A leucine on a loop of the target, a DUF4262 domain-containing protein, offers a binder a greasy side chain to gather around. Nearby lie a proline-rich loop and a stretch of strands.

Target sequence: MTVTEALRKIKEVLQNDDELIDYCLQRYGRRHRVYLGLDLNAPPEAADYPLIAIGYRSSYAERNLRRFVSSTVTLFVGITYEGQEEDEHGNREYTGVAELEDFATLVRNRVCQIEDLPIEVLGFEPDFPAPYPVWTGRIEISLKSVEQRR

The starting binder, a 92-residue miniprotein: SRERRRRRIARAAVRVLREMKRLAEEYPDNELMQALADLLQEAIDMIENGEYDFDFDSVDFNSYFEDIDDADLYFDIWRLLIYLKLYMKQLQ

Here is the predicted structure of the unmutated complex.
């Protein structure tokens, strides 16, 4: 399986996953979208959320003297969420951070369950600060057994 | 209060532009990345002068990456563009 075939498999699994769809319909009133690839001329807008965007990473050309496994992949996750709480003393919590973490956890769990595609989650990092009410983060994964041919 | 909110949003937009510029400047010998840094500085100067009508939608950002193979940089600029365009909509 090539890296490209693995990325298309990830897109297919995430976009068709009934639990993700049901979660997003219940929480956000719409299905999530899954993008394969990034376009600097078309960054996501409000209508695109909840969103999972699959960014293929290749460290090989950037690190010419080291062969990196070109299997490192970034999953961008983004939501809109307007929840906030403030007490009488001005202590404030933006609950969109927790909401993003819940969405990212569900995405991460589904990616780890893809048959015949051994994936390791390397980490999740929310993007702070974020422009309220948009909350974004990234899930870093490794495609351990995907062939990379020259 | 509205003017204070606008100035806060403008400062946030400038912070995003400065980070994008810093990333482009990590390639000091790349002419396209230096052209990108110059474009971003022009936008910074306009916003700091209270001019919020820079048209980022007309910029072909992909053209600045024609001779560079840095997926991390591309992703980071893409993410920062998300934030920039949200702030600019609030200013305009």
């Amino acid at each position: 399986m090539t890296v490209t075939e693995a990325l298309r498999k990830i897109k297919e699994v995430l976009q068709n996953d009934d639990e993700l769809i049901d979660y997003c319909l219940q929480r956000y009133g719409r299905r999530h979208r899954v993008y394969l690839g990034l376009d600097l001329n078309a960054p996501p807008e409000a209508a695109d959320y909840p969103l999972i965007a699959i960014g293929y990473r290749s460290s090989y050309a950037e690190r010419n003297l080291r062969r990196f496994v070109s299997s490192t992949v970034t999953l961008f996750v983004g939501i809109t969420y307007e929840g906030q709480e403030e007490d009488e003393h001005g202590n404030r919590e933006y609950t969109g951070v927790a909401e993003l973490e819940d969405f990212a956890t569900l995405v991460r769990n589904r990616v780890c369950q893809i048959e015949d595609l051994p994936i390791e989650v390397l980490g999740f990092e929310p993007d702070f600060p974020a422009p309220y009410p948009v909350w974004t983060g990234r899930i870093e994964i490794s495609l351990k057994s995907v062939e990379q041919r020259r | 209060s509205r003017e204070r909110r606008r100035r806060r949003i403008a400062r946030a937009a400038v912070r995003v532009l400065r980070e994008m510029k810093r990333l482009a400047e990590e390639y000091p010998d790349n002419e396209l990345m230096q052209a990108l840094a110059d474009l971003l500085q022009e936008a910074i100067d306009m916003i700091e002068n209270g001019e919020y009508d820079f048209d980022f939608d007309s910029v072909d950002f992909n053209s600045y990456f024609e001779d560079i193979d840095d997926a991390d940089l591309y992703f980071d600029i893409w993410r920062l563009l998300i934030y920039l365009k949200l702030y600019m909509k609030q200013l305009q």

All structures and outcomes here come from a structure prediction model, and real binding may differ.

That leucine is target Leu40. The binder meets it with Phe61 and Phe65 from helix 3, and Tyr74, Ile77, Trp78 and Leu81 from helix 4. Each step changes the running best binder and is compared with it.

What does p.Asp72Gly, early in helix 4, do?

Prediction: It ranks about the same. Asp72 forms a salt bridge with target Arg57, whereas glycine makes no lasting contact, so that charge pair appears dispensable. The starting design remains the running best.

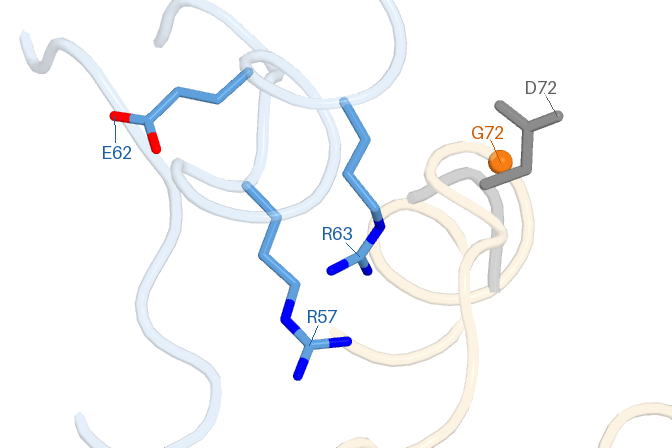
The site of p.Asp72Gly with target Arg57, Glu62 and Arg63; in close-ups, the old side chain is gray, the new one orange and target residues blue. These views use one predicted model apiece and draw its polar contacts as dashes; only those that persist from model to model count as bonds in the text.

How does p.Phe61Glu + p.Leu81Ile fare?

Prediction: It is predicted to bind far worse and is dropped. Both original residues rest against target Leu40, and Leu81 also reaches target Pro43. The changed binder cannot be placed reliably, so its contacts are unknown. A charge beside greasy Leu40 is a plausible culprit, but isoleucine may contribute.

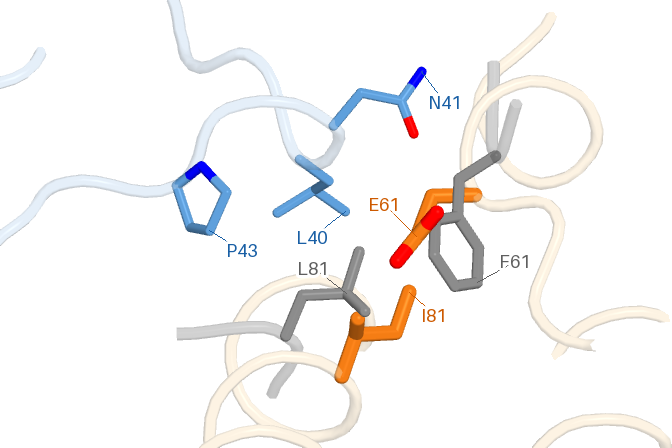
The sites of p.Phe61Glu + p.Leu81Ile, with target Leu40, Asn41 and Pro43.

What about p.Phe75Asn, in helix 4?

Prediction: The calculation has no real preference, and Phe75 stays. Its ring spans target Leu38, Thr74, Phe76 and Arg138; asparagine keeps only Leu38 and Phe76. Binder Asp76 also loses its salt bridge to target Arg138. The ring seems less important than its reach suggests.

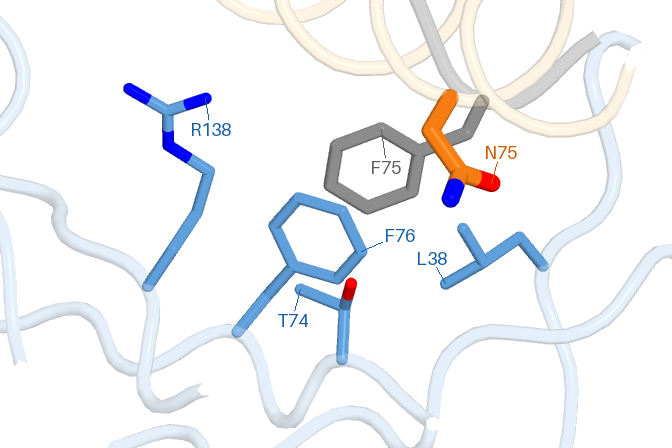
The site of p.Phe75Asn, with target Leu38, Thr74, Phe76 and Arg138.

And p.Asp60Asn + p.Phe75Leu?

Prediction: This is a poorer predicted binder, and it is set aside. In the loop before helix 3, Asn60 preserves the aspartate's hydrogen bond to target Asn41. Leu75 keeps only target Leu38, giving up the Phe76 contact that asparagine retained. That loss may matter, as may removing the charge at 60.

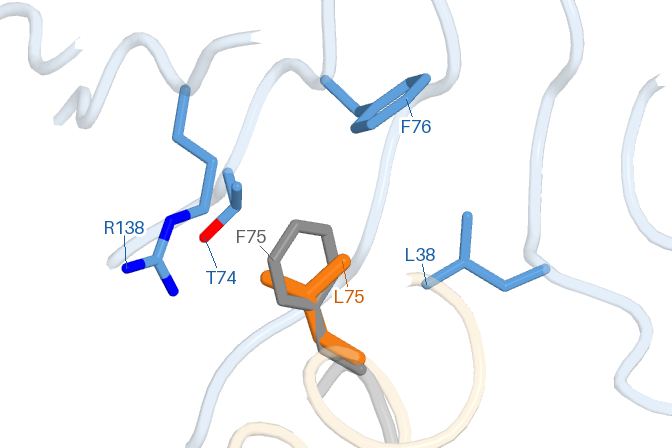
The site of p.Phe75Leu, with target Leu38, Thr74, Phe76 and Arg138.

Where does p.Asp70Met + p.Tyr87Val land?

Prediction: It is inferior by the score and is discarded. Loop position 70 has no lasting target contact with either residue. In helix 4, Tyr87 lies against target Pro131, which valine fails to reach. Aromatic rings stack well on proline, so this could explain the decline, though neither change is tested alone.

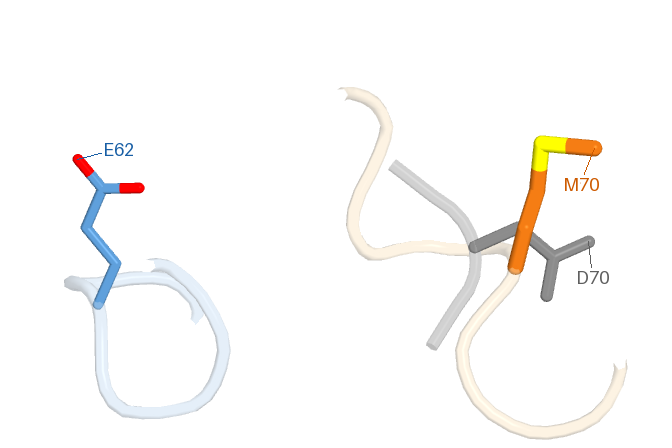
The site of p.Asp70Met, with target Glu62.

What follows from p.Phe61Val + p.Phe65Met, both in helix 3?

Prediction: The pair ranks worse, so both phenylalanines stay. The replacements still touch target Leu40, and the backbone at 61 still hydrogen-bonds to target Asn41. Binder Tyr74 loses a hydrogen bond to the Leu40 backbone, while binder Asn62 gains one. These contacts offer no clear explanation; perhaps the smaller side chains cover the leucine less fully.

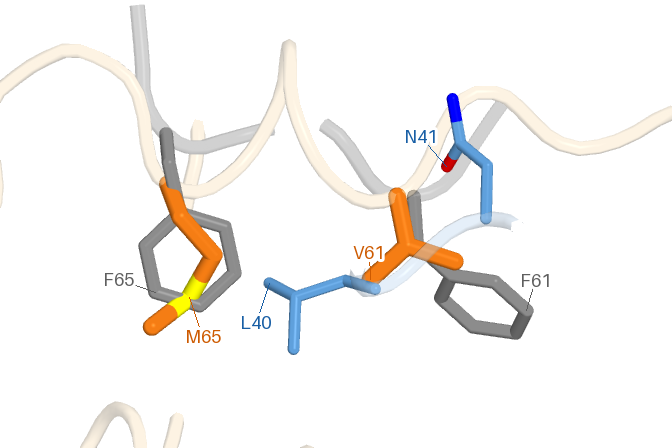
The sites of p.Phe61Val + p.Phe65Met, with target Leu40 and Asn41.

How does the calculation treat p.Trp78Phe + p.Ile82Val, a turn apart in helix 4?

Prediction: The pair is favored and becomes the running best. Phe78 keeps tryptophan's packing against target Leu38, Asp39, Leu40, Pro44 and Phe76, but loses target Ala53 and the hydrogen bond to the Asp39 backbone. Val82 keeps target Pro44 and releases Phe76. Slimmer hydrophobic side chains may let the helix seat more comfortably, though the credit is shared.

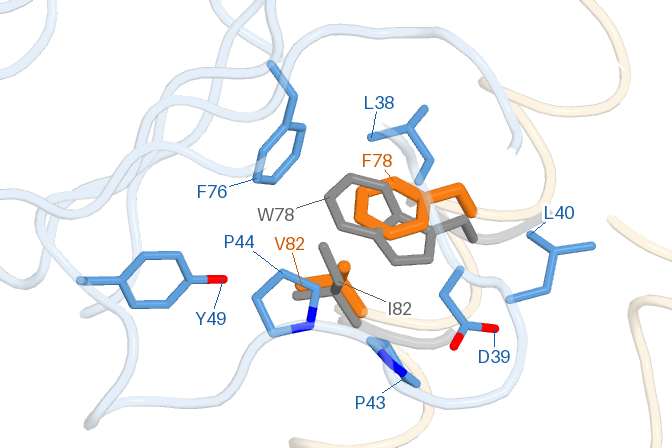
The sites of p.Trp78Phe + p.Ile82Val, with target Leu38, Asp39, Leu40, Pro44 and Phe76.

What comes of p.Ala71Gly, near the start of helix 4?

Prediction: The ranking is essentially unchanged, and alanine stays. It has no persistent target contact here, and glycine only grazes target Arg57, so the methyl group seems to add little.

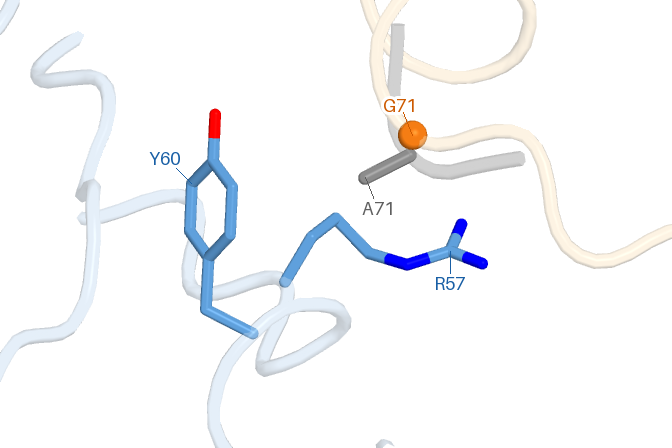
The site of p.Ala71Gly, with target Arg57 and Tyr60.

And of p.Ala71Thr + p.Val82Ile?

Prediction: The pair is strongly disfavored by the calculation and is dropped. Thr71 brushes target Gly55 and Tyr56, while Ile82 regains target Phe76. Either added bulk could crowd the interface, and branched threonine also suits helices less well than alanine.

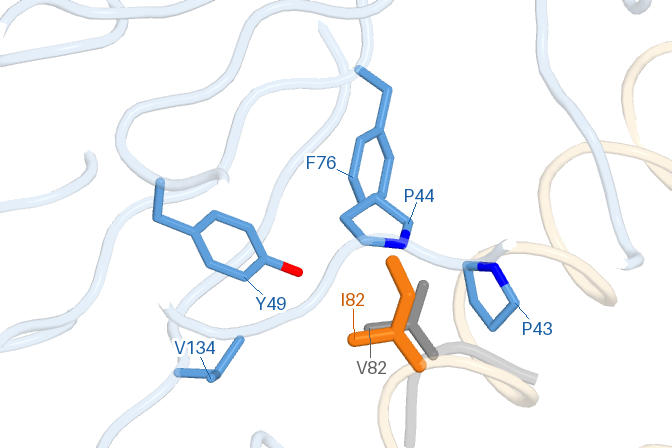
The site of p.Val82Ile, with target Pro43, Pro44, Tyr49, Phe76 and Val134.

What happens with p.Tyr74Ile + p.Tyr83His, both in helix 4?

Prediction: The result is a better predicted binder and the new running best. Tyr74 hydrogen-bonds to the target Leu38 backbone and lies against Leu38, Leu40 and Arg57; isoleucine merely skims Leu40. His83 preserves tyrosine's contact with target Pro131 and hydrogen bond to Thr136, and adds target Asp127. A compact polar ring may suit that acidic neighbor, or removing bulk at 74 may help the helix settle.

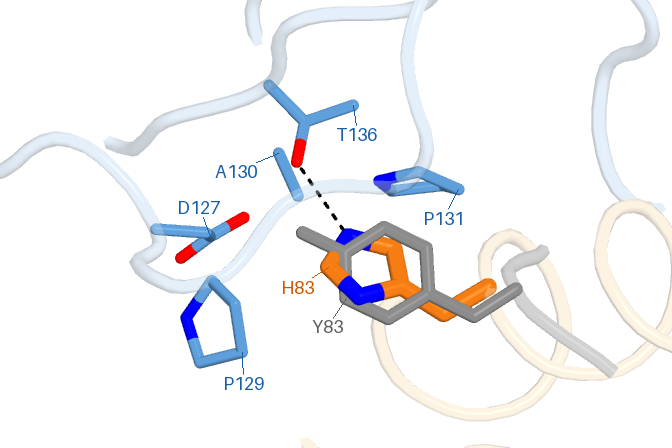
The site of p.Tyr83His, with target Asp127, Pro131 and Thr136.

How does p.Ala71Leu compare?

Prediction: It ranks far worse, so alanine is retained. Ala71 now touches target Arg57, and leucine extends to target Gly55 and Tyr56 as well. Farther along, binder Phe75, Val82 and His83 lose target Leu75, Pro43 and Asp127, respectively. Leucine may act as a wedge that shifts the helix, which also fits the results with glycine and threonine.

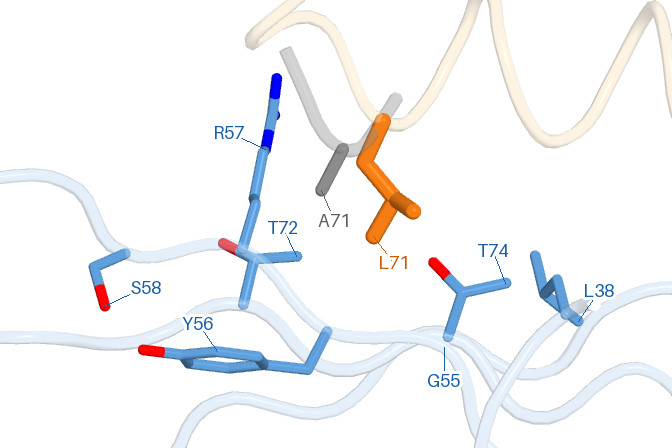
The site of p.Ala71Leu, with target Gly55, Tyr56 and Arg57.

What about p.Leu86Val, late in helix 4?

Prediction: It is superior by the score and is carried forward. Valine touches target Pro131 and Val134 just as leucine does. Binder Lys85 gains a hydrogen bond to the target Pro43 backbone, while binder Val82 loses contact with that proline. The shorter side chain probably lets this end of the helix sit more snugly.

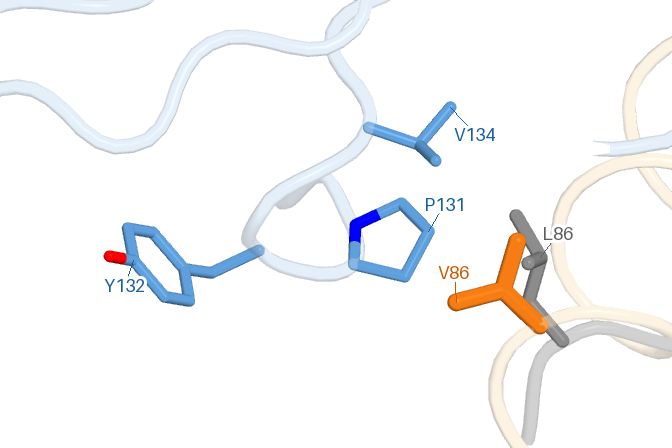
The site of p.Leu86Val, with target Pro131, Tyr132 and Val134.

Where does p.Phe65Ala + p.Lys85Tyr leave the design?

Prediction: It is about level with the running best, which stands. Ala65 hardly reaches target Leu40. Tyr85 still rests on target Pro43 but lacks lysine's hydrogen bond there and its salt bridge to target Glu45. Both positions seem tolerant, unless the changes offset each other.

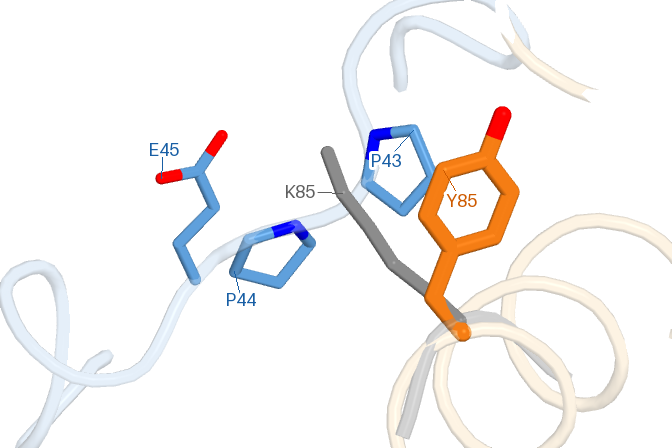
The site of p.Lys85Tyr, with target Pro43, Pro44 and Glu45.

What does p.Phe61Tyr + p.Phe65Met bring?

Prediction: It is neither favored nor disfavored, and is not adopted. Both residues keep their contact with target Leu40, although binder Asn62 loses its hold there. Met65 ranks worse earlier when paired with Val61, which suggests that a ring at 61 matters, though the rest of the binder differs between those steps.

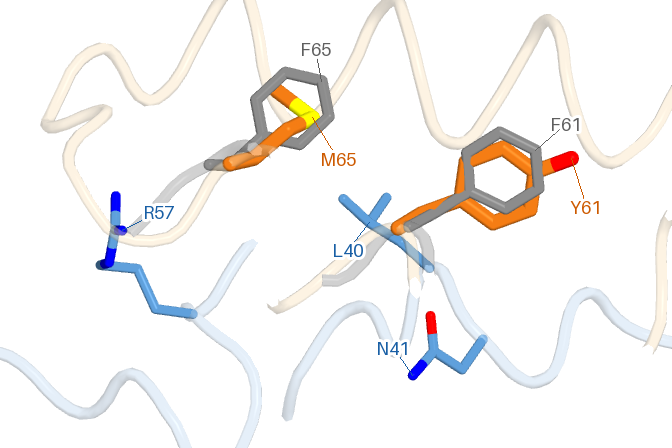
The sites of p.Phe61Tyr + p.Phe65Met, with target Leu40, Asn41 and Arg57.

How does p.Asn62Asp + p.Lys85Arg fare?

Prediction: It is predicted to bind about equally well, so the running best is unchanged. Asp62 gives up asparagine's hydrogen bonds to target Asp39 and the Leu40 backbone. Its charge sits near that of Asp39, but pairs with target Arg57, perhaps compensating. Arg85 keeps the salt bridge to target Glu45 while losing the hydrogen bond to target Pro43.

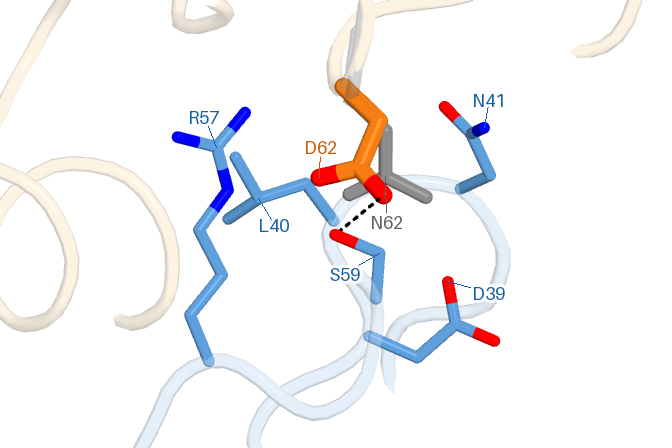
The site of p.Asn62Asp, with target Asp39, Leu40, Asn41 and Arg57.

The overall best design carries p.Tyr74Ile + p.Trp78Phe + p.Ile82Val + p.Tyr83His + p.Leu86Val. It is predicted to bind far better than the starting design, with a confidently modelled interface.

Final sequence: SRERRRRRIARAAVRVLREMKRLAEEYPDNELMQALADLLQEAIDMIENGEYDFDFDSVDFNSYFEDIDDADLIFDIFRLLVHLKVYMKQLQ

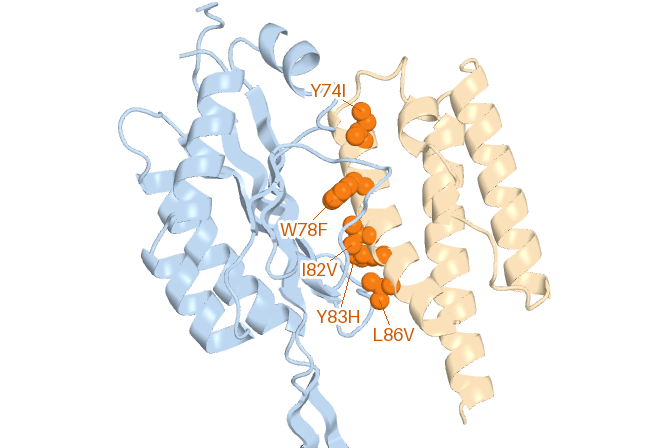
The final complex, with the target pale blue, the binder pale orange and side chains that differ from the start as orange spheres.

So what does this target want? The predictions favor a hydrophobic collar around target Leu40, built from an aromatic residue at binder position 61 together with Ile77, Phe78 and Leu81. Binder Asp60 and Asn62 add hydrogen bonds to the same loop, and Phe75 covers the neighboring strands.

Along helix 4, they favor moderate size: isoleucine at 74, phenylalanine at 78, and valine at 82 and 86, of which only Val86 is tested as a lone change. Near target Pro131, the favored arrangement has a compact hydrogen-bonding ring at 83 and tyrosine at 87. Positions 65, 72 and 85 appear more forgiving.

The calculation argues against bulk at 71 and, from paired changes, against a charged or small residue at 61 or a short one at 87. Here, a comfortable fit appears to count for more than extra contacts.